Design review of a nanobody against a Paenibacillus tarimensis nuclear transport factor 2 family protein

Target sequence: MSQHAMQELFHKFCQSILEKNMDDFFELFDDEAVFEYPYAPNGYTERMEGKEAIVRHLKDFPQQVDITQFGEPSFYFTLDPSVMIVEFEVTDGRMLSTGKPYLQKYISVIKTKNSKIIHYKDYWNPLVALAAMQGEMQQQAF

Starting nanobody (VHH): DVQLVESGGGLVQPGGSLRLSCAASESLSIFSLLAWYRQGPGEQRELVAVINSVGSTKYADSVKGRFTISRDNAKNMVYLLMSNLRPEDTAVYYCNREGSDPWGQGTQVTVSS

Predicted structure:
Amino acid sequence: MSQHAMQELFHKFCQSILEKNMDDFFELFDDEAVFEYPYAPNGYTERMEGKEAIVRHLKDFPQQVDITQFGEPSFYFTLDPSVMIVEFEVTDGRMLSTGKPYLQKYISVIKTKNSKIIHYKDYWNPLVALAAMQGEMQQQAF
Amino acid sequence: DVQLVESGGGLVQPGGSLRLSCAASESLSIFSLLAWYRQGPGEQRELVAVINSVGSTKYADSVKGRFTISRDNAKNMVYLLMSNLRPEDTAVYYCNREGSDPWGQGTQVTVSS
């Protein structure tokens, strides 16, 4: 993909999260795509192999974390034209179980093929995630 | 789908204790909520207890002080320790992620004198 096309793909990634449109989100991925959390602490999911696994693990993300605004991304291109690195952050968001702010910072390493994501490495700060989950949980509904 | 298999149910006398176990087929997301639900005869399924990845919990008023939910993330296990059981606790107990399909078979708990 061109650099412009990869940047456009990332904007669709962010927009689908902001809109809570998980069907659009999953359409960005190849059927055999891999999604990773390289900084996930031991005992939590670190790797999802295939689109079915990605759907299984991420379909509920909008009910877990409410991201309402991202900051401006910084794009970095590599010697491999299929790979892009993006720095970006949540500027407005909330951990829904506790109601606490969730102001996460990301580095994403994204590999594409045939206009789809084939590998997504989602680097985030686990201390921010753990801190947002501490404390009194709000009432849960079915 | 991630499979959640309940076990540890049985017949117990009023005032007794029972420990339910739930085995997940794979590791769960750091953001996942896990819960125990129960469904009594002719009743709707109701939330009993919830736990998040860091061990924060919430309980239904009807079981608060008597039931304890816990999890072992390294073993992909969730537990429900039930104490001072009453006949009204009789139900099929289900372990589930945030109340979403699919549901397991559950494990029967019967509290009877």

The site spanned several target helices and loops. The binder's CDR1 ran along target Tyr44 and Thr45, setting Ile30 against target Pro41, Tyr44, Trp124, Leu130 and Met133, and Phe31 against a neighboring patch around target Phe61 and Met95. CDR2 covered the target from Leu130 to Met137, while binder Glu26 and CDR3 met a polar stretch from target Arg56 to Gln64.

All structures and effects on binding here were predicted by computation, and none was measured. Numbering runs sequentially along each chain, without an antibody scheme. Each mutant was built on the incumbent, the best design up to that point, and every swap was in the binder.

1. The Glu26→Thr/Ser53→Phe mutant was predicted to bind far less strongly than the starting design, and could not be placed reliably on the target. Binder Glu26 had formed a salt bridge with target Arg56 and a hydrogen bond to His57, while Ser53 had nestled against target Tyr44. Either the lost charge or the added bulk could have been responsible.

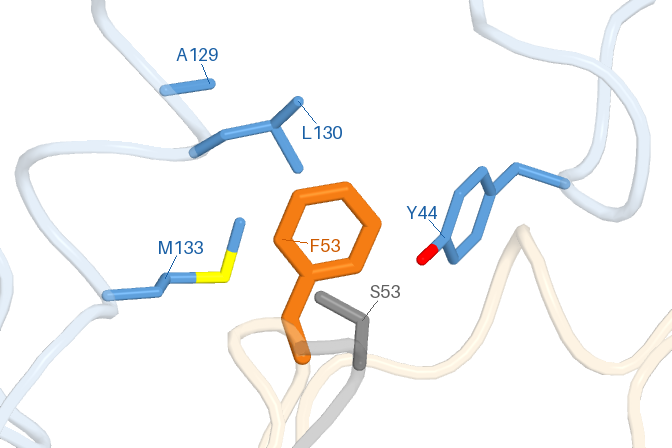
Ser53→Phe, overlaid on the earlier pose near target Tyr44, Leu130 and Met133, with the old side chain gray, the new one orange and target residues blue. The close-ups each come from a single predicted structure, whose polar contacts are dashed; the description keeps to bonds found in a majority of the models.

2. Computationally, the binder carrying Ile30→Val/Ser53→Leu compared very unfavorably with the incumbent, and its position was uncertain. Valine is a carbon shorter than isoleucine and may have underfilled the hydrophobic pocket around target Trp124, while leucine added bulk beside target Tyr44. The two effects could not be separated.

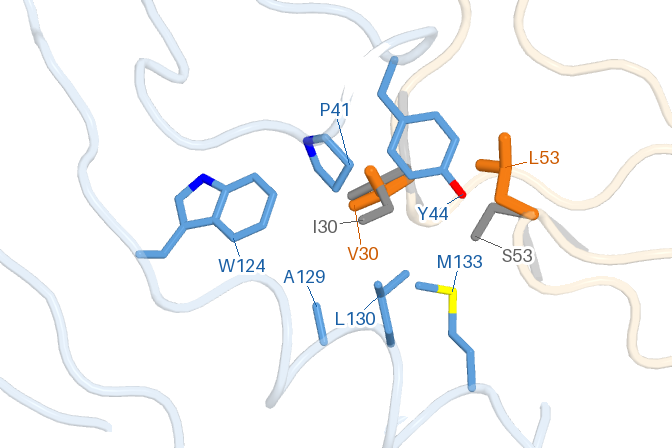
Ile30→Val/Ser53→Leu with target Pro41, Tyr44, Trp124, Leu130 and Met133.

3. In the Ile30→Leu/Ser53→Val mutant, the modelled association was far weaker than in the incumbent, again without a dependable binding geometry. Leucine matches isoleucine in size but branches farther from the backbone. If that swap was the cause, the target pocket was sensitive to shape as well as hydrophobicity.

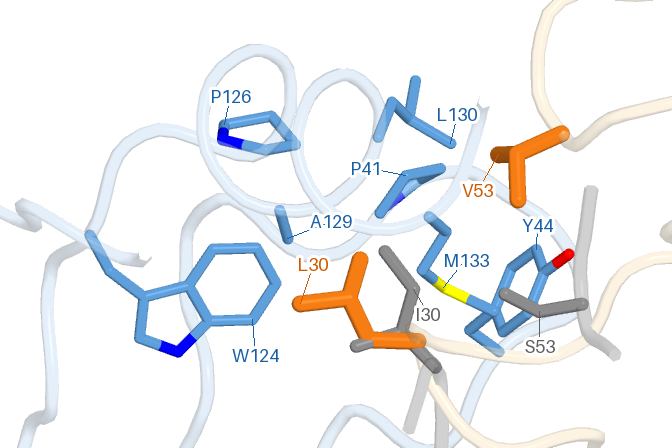
Ile30→Leu/Ser53→Val among target Pro41, Tyr44, Trp124, Leu130 and Met133.

4. The Val54→Gln/Asp101→Glu mutant was expected to bind about as strongly as the incumbent. Binder Gln54 kept valine's contacts with target Leu130 and Met133, and traded the one with Gln134 for a hydrogen bond to Tyr44. Either acid at binder position 101 only grazed target Lys59. The incumbent stayed.

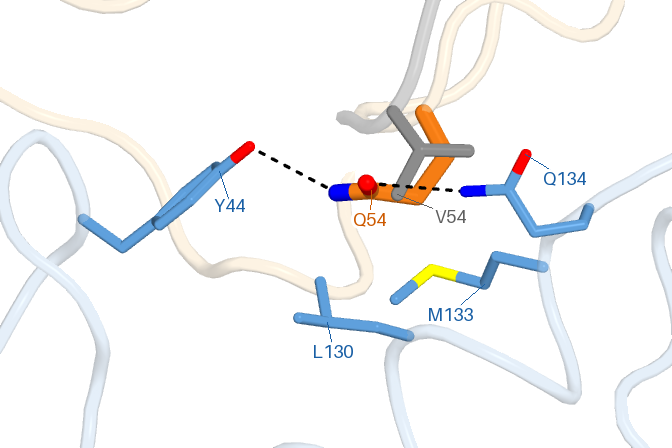
Val54→Gln beside target Tyr44, Leu130, Met133 and Gln134.

5. Computationally, Ser29→Asn/Ser53→Tyr bound comparably to the incumbent and was not kept. Binder Asn29 gave up a backbone hydrogen bond to target Thr45 and bonded to His57 and Gln64 instead. Tyr53 left target Tyr44 for Leu130 and the Asn42 backbone, and binder Leu28 lost its backbone pairing with target Thr45. A large ring could therefore fit at 53, at least in this rearranged interface.

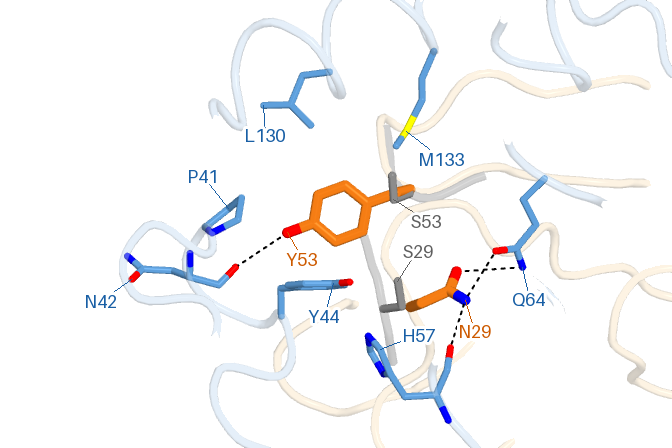
Ser29→Asn/Ser53→Tyr with target Asn42, Tyr44, His57, Gln64 and Leu130.

6. With Ser27→Phe/Ile30→Lys, predicted binding was far weaker than in the incumbent, and no trustworthy complex emerged. Binder Ser27 had lain against target Tyr44 with a backbone hydrogen bond to Thr45. The ring may have crowded that loop, but the likelier cost was putting a charged lysine where Ile30 had met nonpolar side chains.

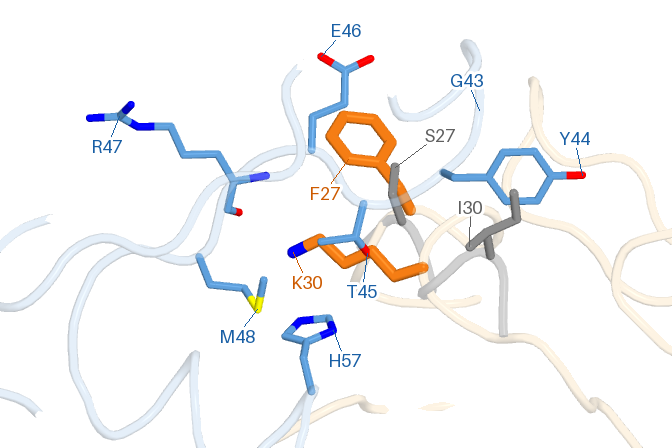
Ser27→Phe/Ile30→Lys, overlaid on the earlier pose near target Tyr44, Thr45 and His57.

7. The Ser27→Leu/Ser53→Val mutant was predicted to bind about as strongly, leaving the incumbent in place. Binder Leu27 preserved serine's contacts and added target Gly43. Val53 lost the backbone hydrogen bond to target Tyr44 but stayed against it and reached Met133. Since Val53 was tolerated here, Ile30→Leu became the likelier cause of the drop in mutant 3.

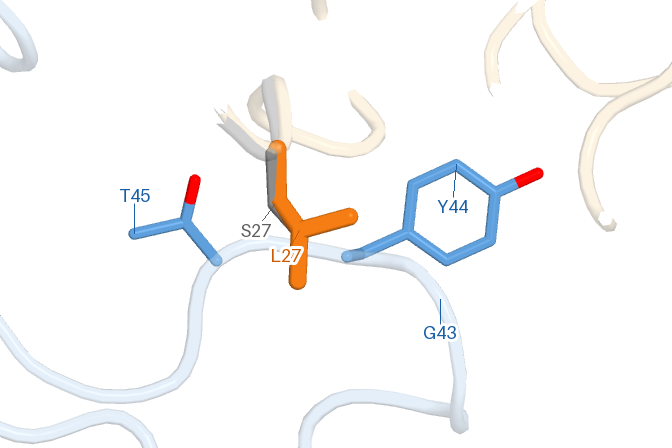
Ser27→Leu alongside target Gly43, Tyr44 and Thr45.

8. In the computation, Leu28→Val/Leu33→Met bound on a par with the incumbent and was set aside. Binder position 28 held target Thr45 through its backbone, which valine did equally well. Met33 lay against target Ser97 and Met137, just as the similarly sized leucine had.

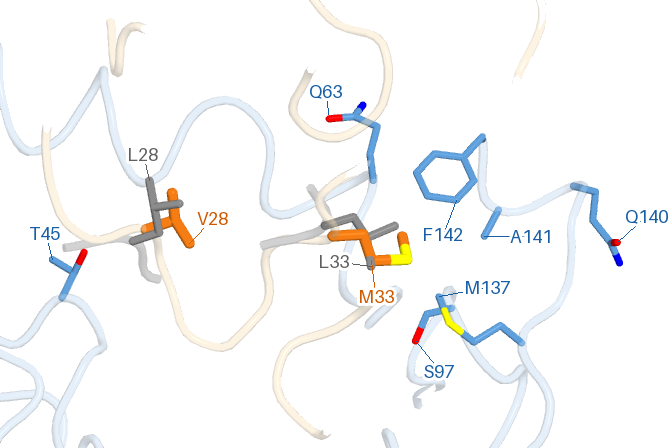
Leu28→Val/Leu33→Met with target Thr45, Ser97 and Met137.

9. In the Arg97→Gln/Glu98→Leu mutant, modelled binding was stronger, and this became the incumbent. Binder Arg97 had hydrogen-bonded to the backbone of target Arg56, whereas Gln97 made no lasting contact. Binder Glu98 had bonded to target Gln64 but sat near the like-charged Asp60, whereas Leu98 merely brushed target Gln63. Relief of that repulsion plausibly outweighed the lost bonds, and binder Lys58 also gained contact with target Met137.

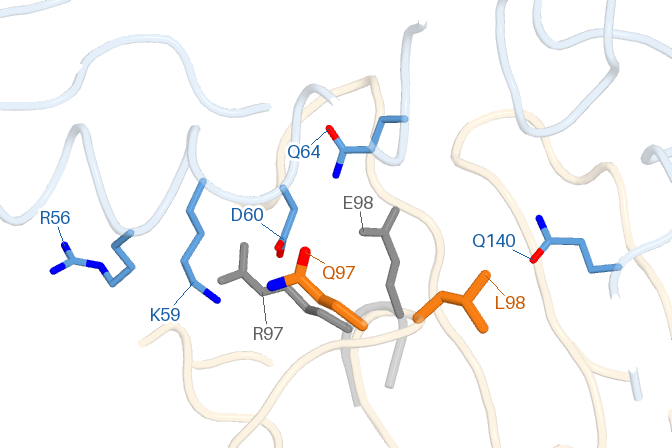
Arg97→Gln/Glu98→Leu near target Arg56, Lys59, Asp60 and Gln64.

10. The Leu28→Asp/Ile30→Arg mutant was expected to bind far less strongly, and its placement was unreliable. Aspartate could in principle have kept Leu28's backbone pairing with target Thr45. Arginine, like lysine earlier, brought a long, charged side chain to Ile30's hydrophobic pocket and was the more probable cause.

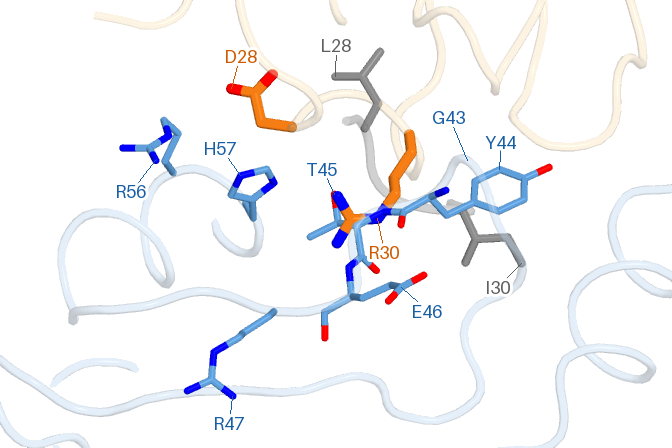
Leu28→Asp/Ile30→Arg, overlaid on the earlier pose near target Tyr44, Thr45, Arg56 and His57.

11. Computationally, Ser53→Thr/Val54→Leu bound unfavorably compared with the incumbent. Binder Thr53 still hydrogen-bonded to target Tyr44, though no longer through the backbone, and reached Met133. Leu54 kept valine's partners. Binder Ser56 lost its bond to the target Met133 backbone and Ala60 lost touch with target Phe142, so the larger pair may have shifted CDR2.

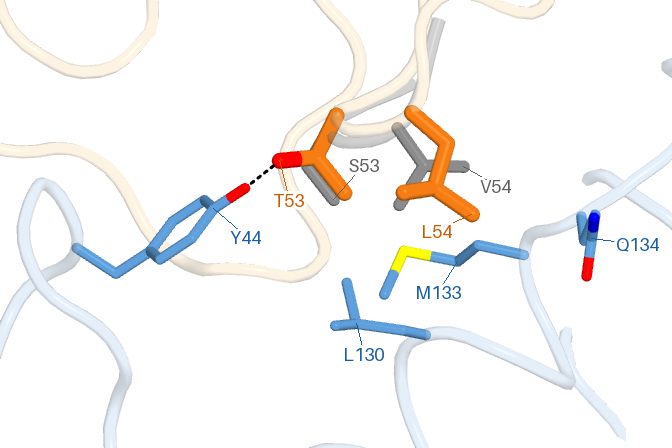
Ser53→Thr/Val54→Leu against target Tyr44, Leu130, Met133 and Gln134.

12. With Ser27→Thr/Lys58→Trp, the predicted association was about as strong as in the incumbent, which stayed. Binder Thr27 kept the backbone hydrogen bond to target Thr45. Trp58 covered target Met137 and Phe142, as lysine had, and added Gln139. The extra aromatic surface at the target's C-terminal tail brought no evident gain.

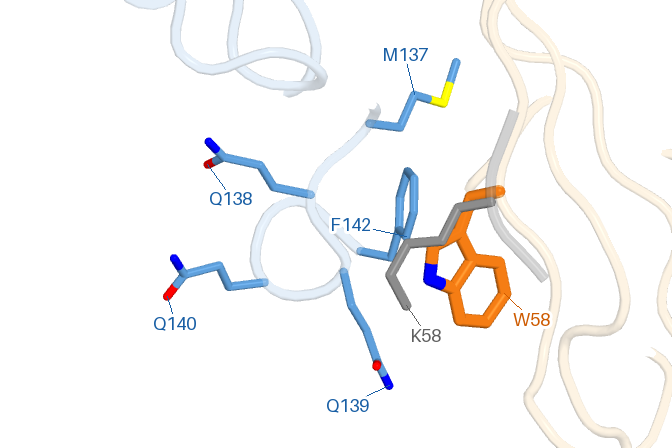
Lys58→Trp beside target Met137, Gln139 and Phe142.

13. The Ser53→Ala/Ser56→Val mutant was predicted to bind more strongly and became the incumbent. Binder Ala53 retained the backbone hydrogen bond and packing with target Tyr44, and added Met133. Val56 gave up serine's hydrogen bonds to the target backbone at Met133 and Gly135 and rested on Met137. Compact nonpolar groups seemed to suit this methionine-rich surface, though neither swap was tested alone.

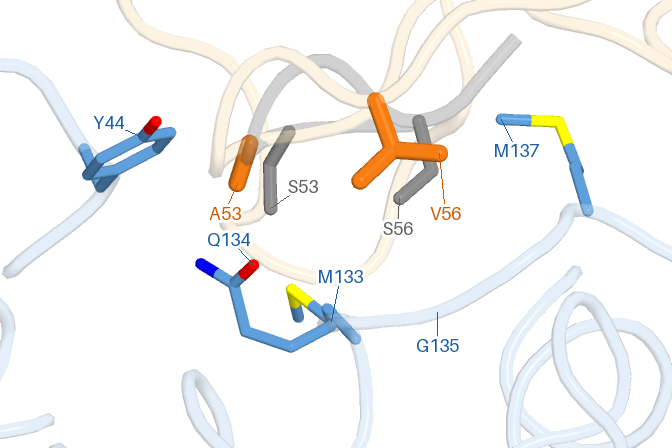
Ser53→Ala/Ser56→Val with target Tyr44, Met133, Gly135 and Met137.

14. Computationally, Val54→Gln/Ser100→Tyr bound comparably to the incumbent and was not adopted. Binder Gln54 kept valine's contacts and added a hydrogen bond to target Gln134. Tyr100 leaned on target Asp60, where serine had made no stable contact, but binder Asn52 lost its packing with target Met137. The new polar contacts may have done little more than replace water.

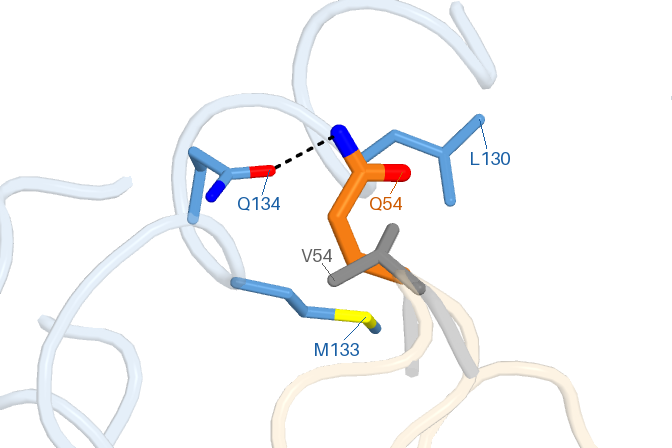
Val54→Gln next to target Leu130, Met133 and Gln134.

15. In the Glu26→Tyr/Leu28→Gln mutant, modelled binding about matched the incumbent, which remained. Binder Tyr26 lay against target Arg56, giving up the salt bridge and the His57 contact, while Gln28 preserved the backbone bonds to target Thr45. The salt bridge thus appeared replaceable, so its loss alone was a doubtful explanation for mutant 1.

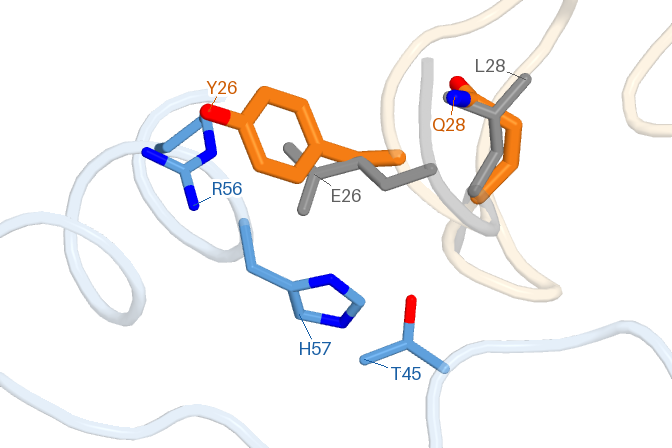
Glu26→Tyr/Leu28→Gln near target Thr45, Arg56 and His57.

16. The Ser32→Asn/Ala53→Met mutant was expected to bind far less strongly. Binder Asn32, like serine, only skimmed target Gln64. Met53 kept its hold on target Tyr44 but lost Met133, and binder Ile30 lost contact with target Leu130. Methionine may have disturbed the adjacent pocket, although these modest changes did not fully explain so large a drop.

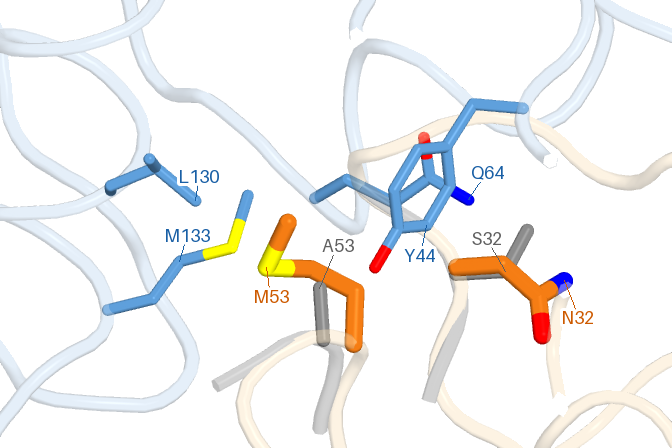
Ser32→Asn/Ala53→Met with target Tyr44, Gln64, Leu130 and Met133.

17. Computationally, Leu28→Gln/Gln97→Arg bound favorably compared with the incumbent and replaced it. Binder Gln28 made the same backbone bonds to target Thr45. The restored Arg97 sat near the like-charged target Lys59, where glutamine had held no contact, so neither position's contacts explained the gain. Elsewhere, binder Gln3 met target Arg56 and Phe31 reached target Trp124. The return of arginine also suggested that Glu98→Leu had been the useful swap in mutant 9.

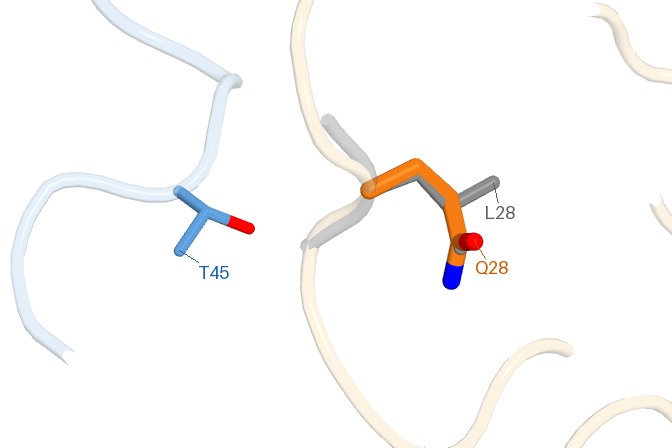
Leu28→Gln beside target Thr45.

Mutant 17 was the best design overall, carrying Leu28→Gln/Ser53→Ala/Ser56→Val/Glu98→Leu relative to the start. It was predicted to bind far better than the starting nanobody, with a confidently modelled interface.

Final sequence: DVQLVESGGGLVQPGGSLRLSCAASESQSIFSLLAWYRQGPGEQRELVAVINAVGVTKYADSVKGRFTISRDNAKNMVYLLMSNLRPEDTAVYYCNRLGSDPWGQGTQVTVSS

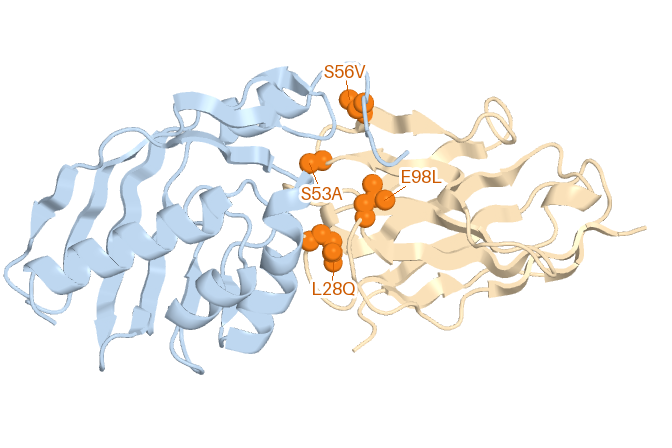
The final complex, with the target pale blue, the binder pale orange and side chains that differ from the start as orange spheres.

The predictions favored a hydrophobic center built on binder Ile30 and Phe31. Every mutant that replaced Ile30, whether with valine, leucine, lysine or arginine, fared far worse, though each carried a second swap. Phe31 was never varied, but it finished against a broad target patch including Tyr37, Phe61, Met95 and Trp124. Binder positions 27 to 29 held target Thr45 through backbone hydrogen bonds, and 27 and 28 accepted several side chains.

In CDR2, the predictions favored small nonpolar residues: Ala53 against target Tyr44 and Met133, and Val56 on target Met137. Binder position 54 accepted valine or glutamine. Larger residues at 53 were risky, since valine and tyrosine each appeared in a neutral mutant but none appeared in an improved one. At the polar edge, binder position 26 could meet target Arg56 with glutamate or tyrosine, and the predictions favored leucine at 98 over an acid near target Asp60. The main things to avoid were charge or altered shape at 30, added bulk at 53, and the assumption that more contacts would mean stronger predicted binding.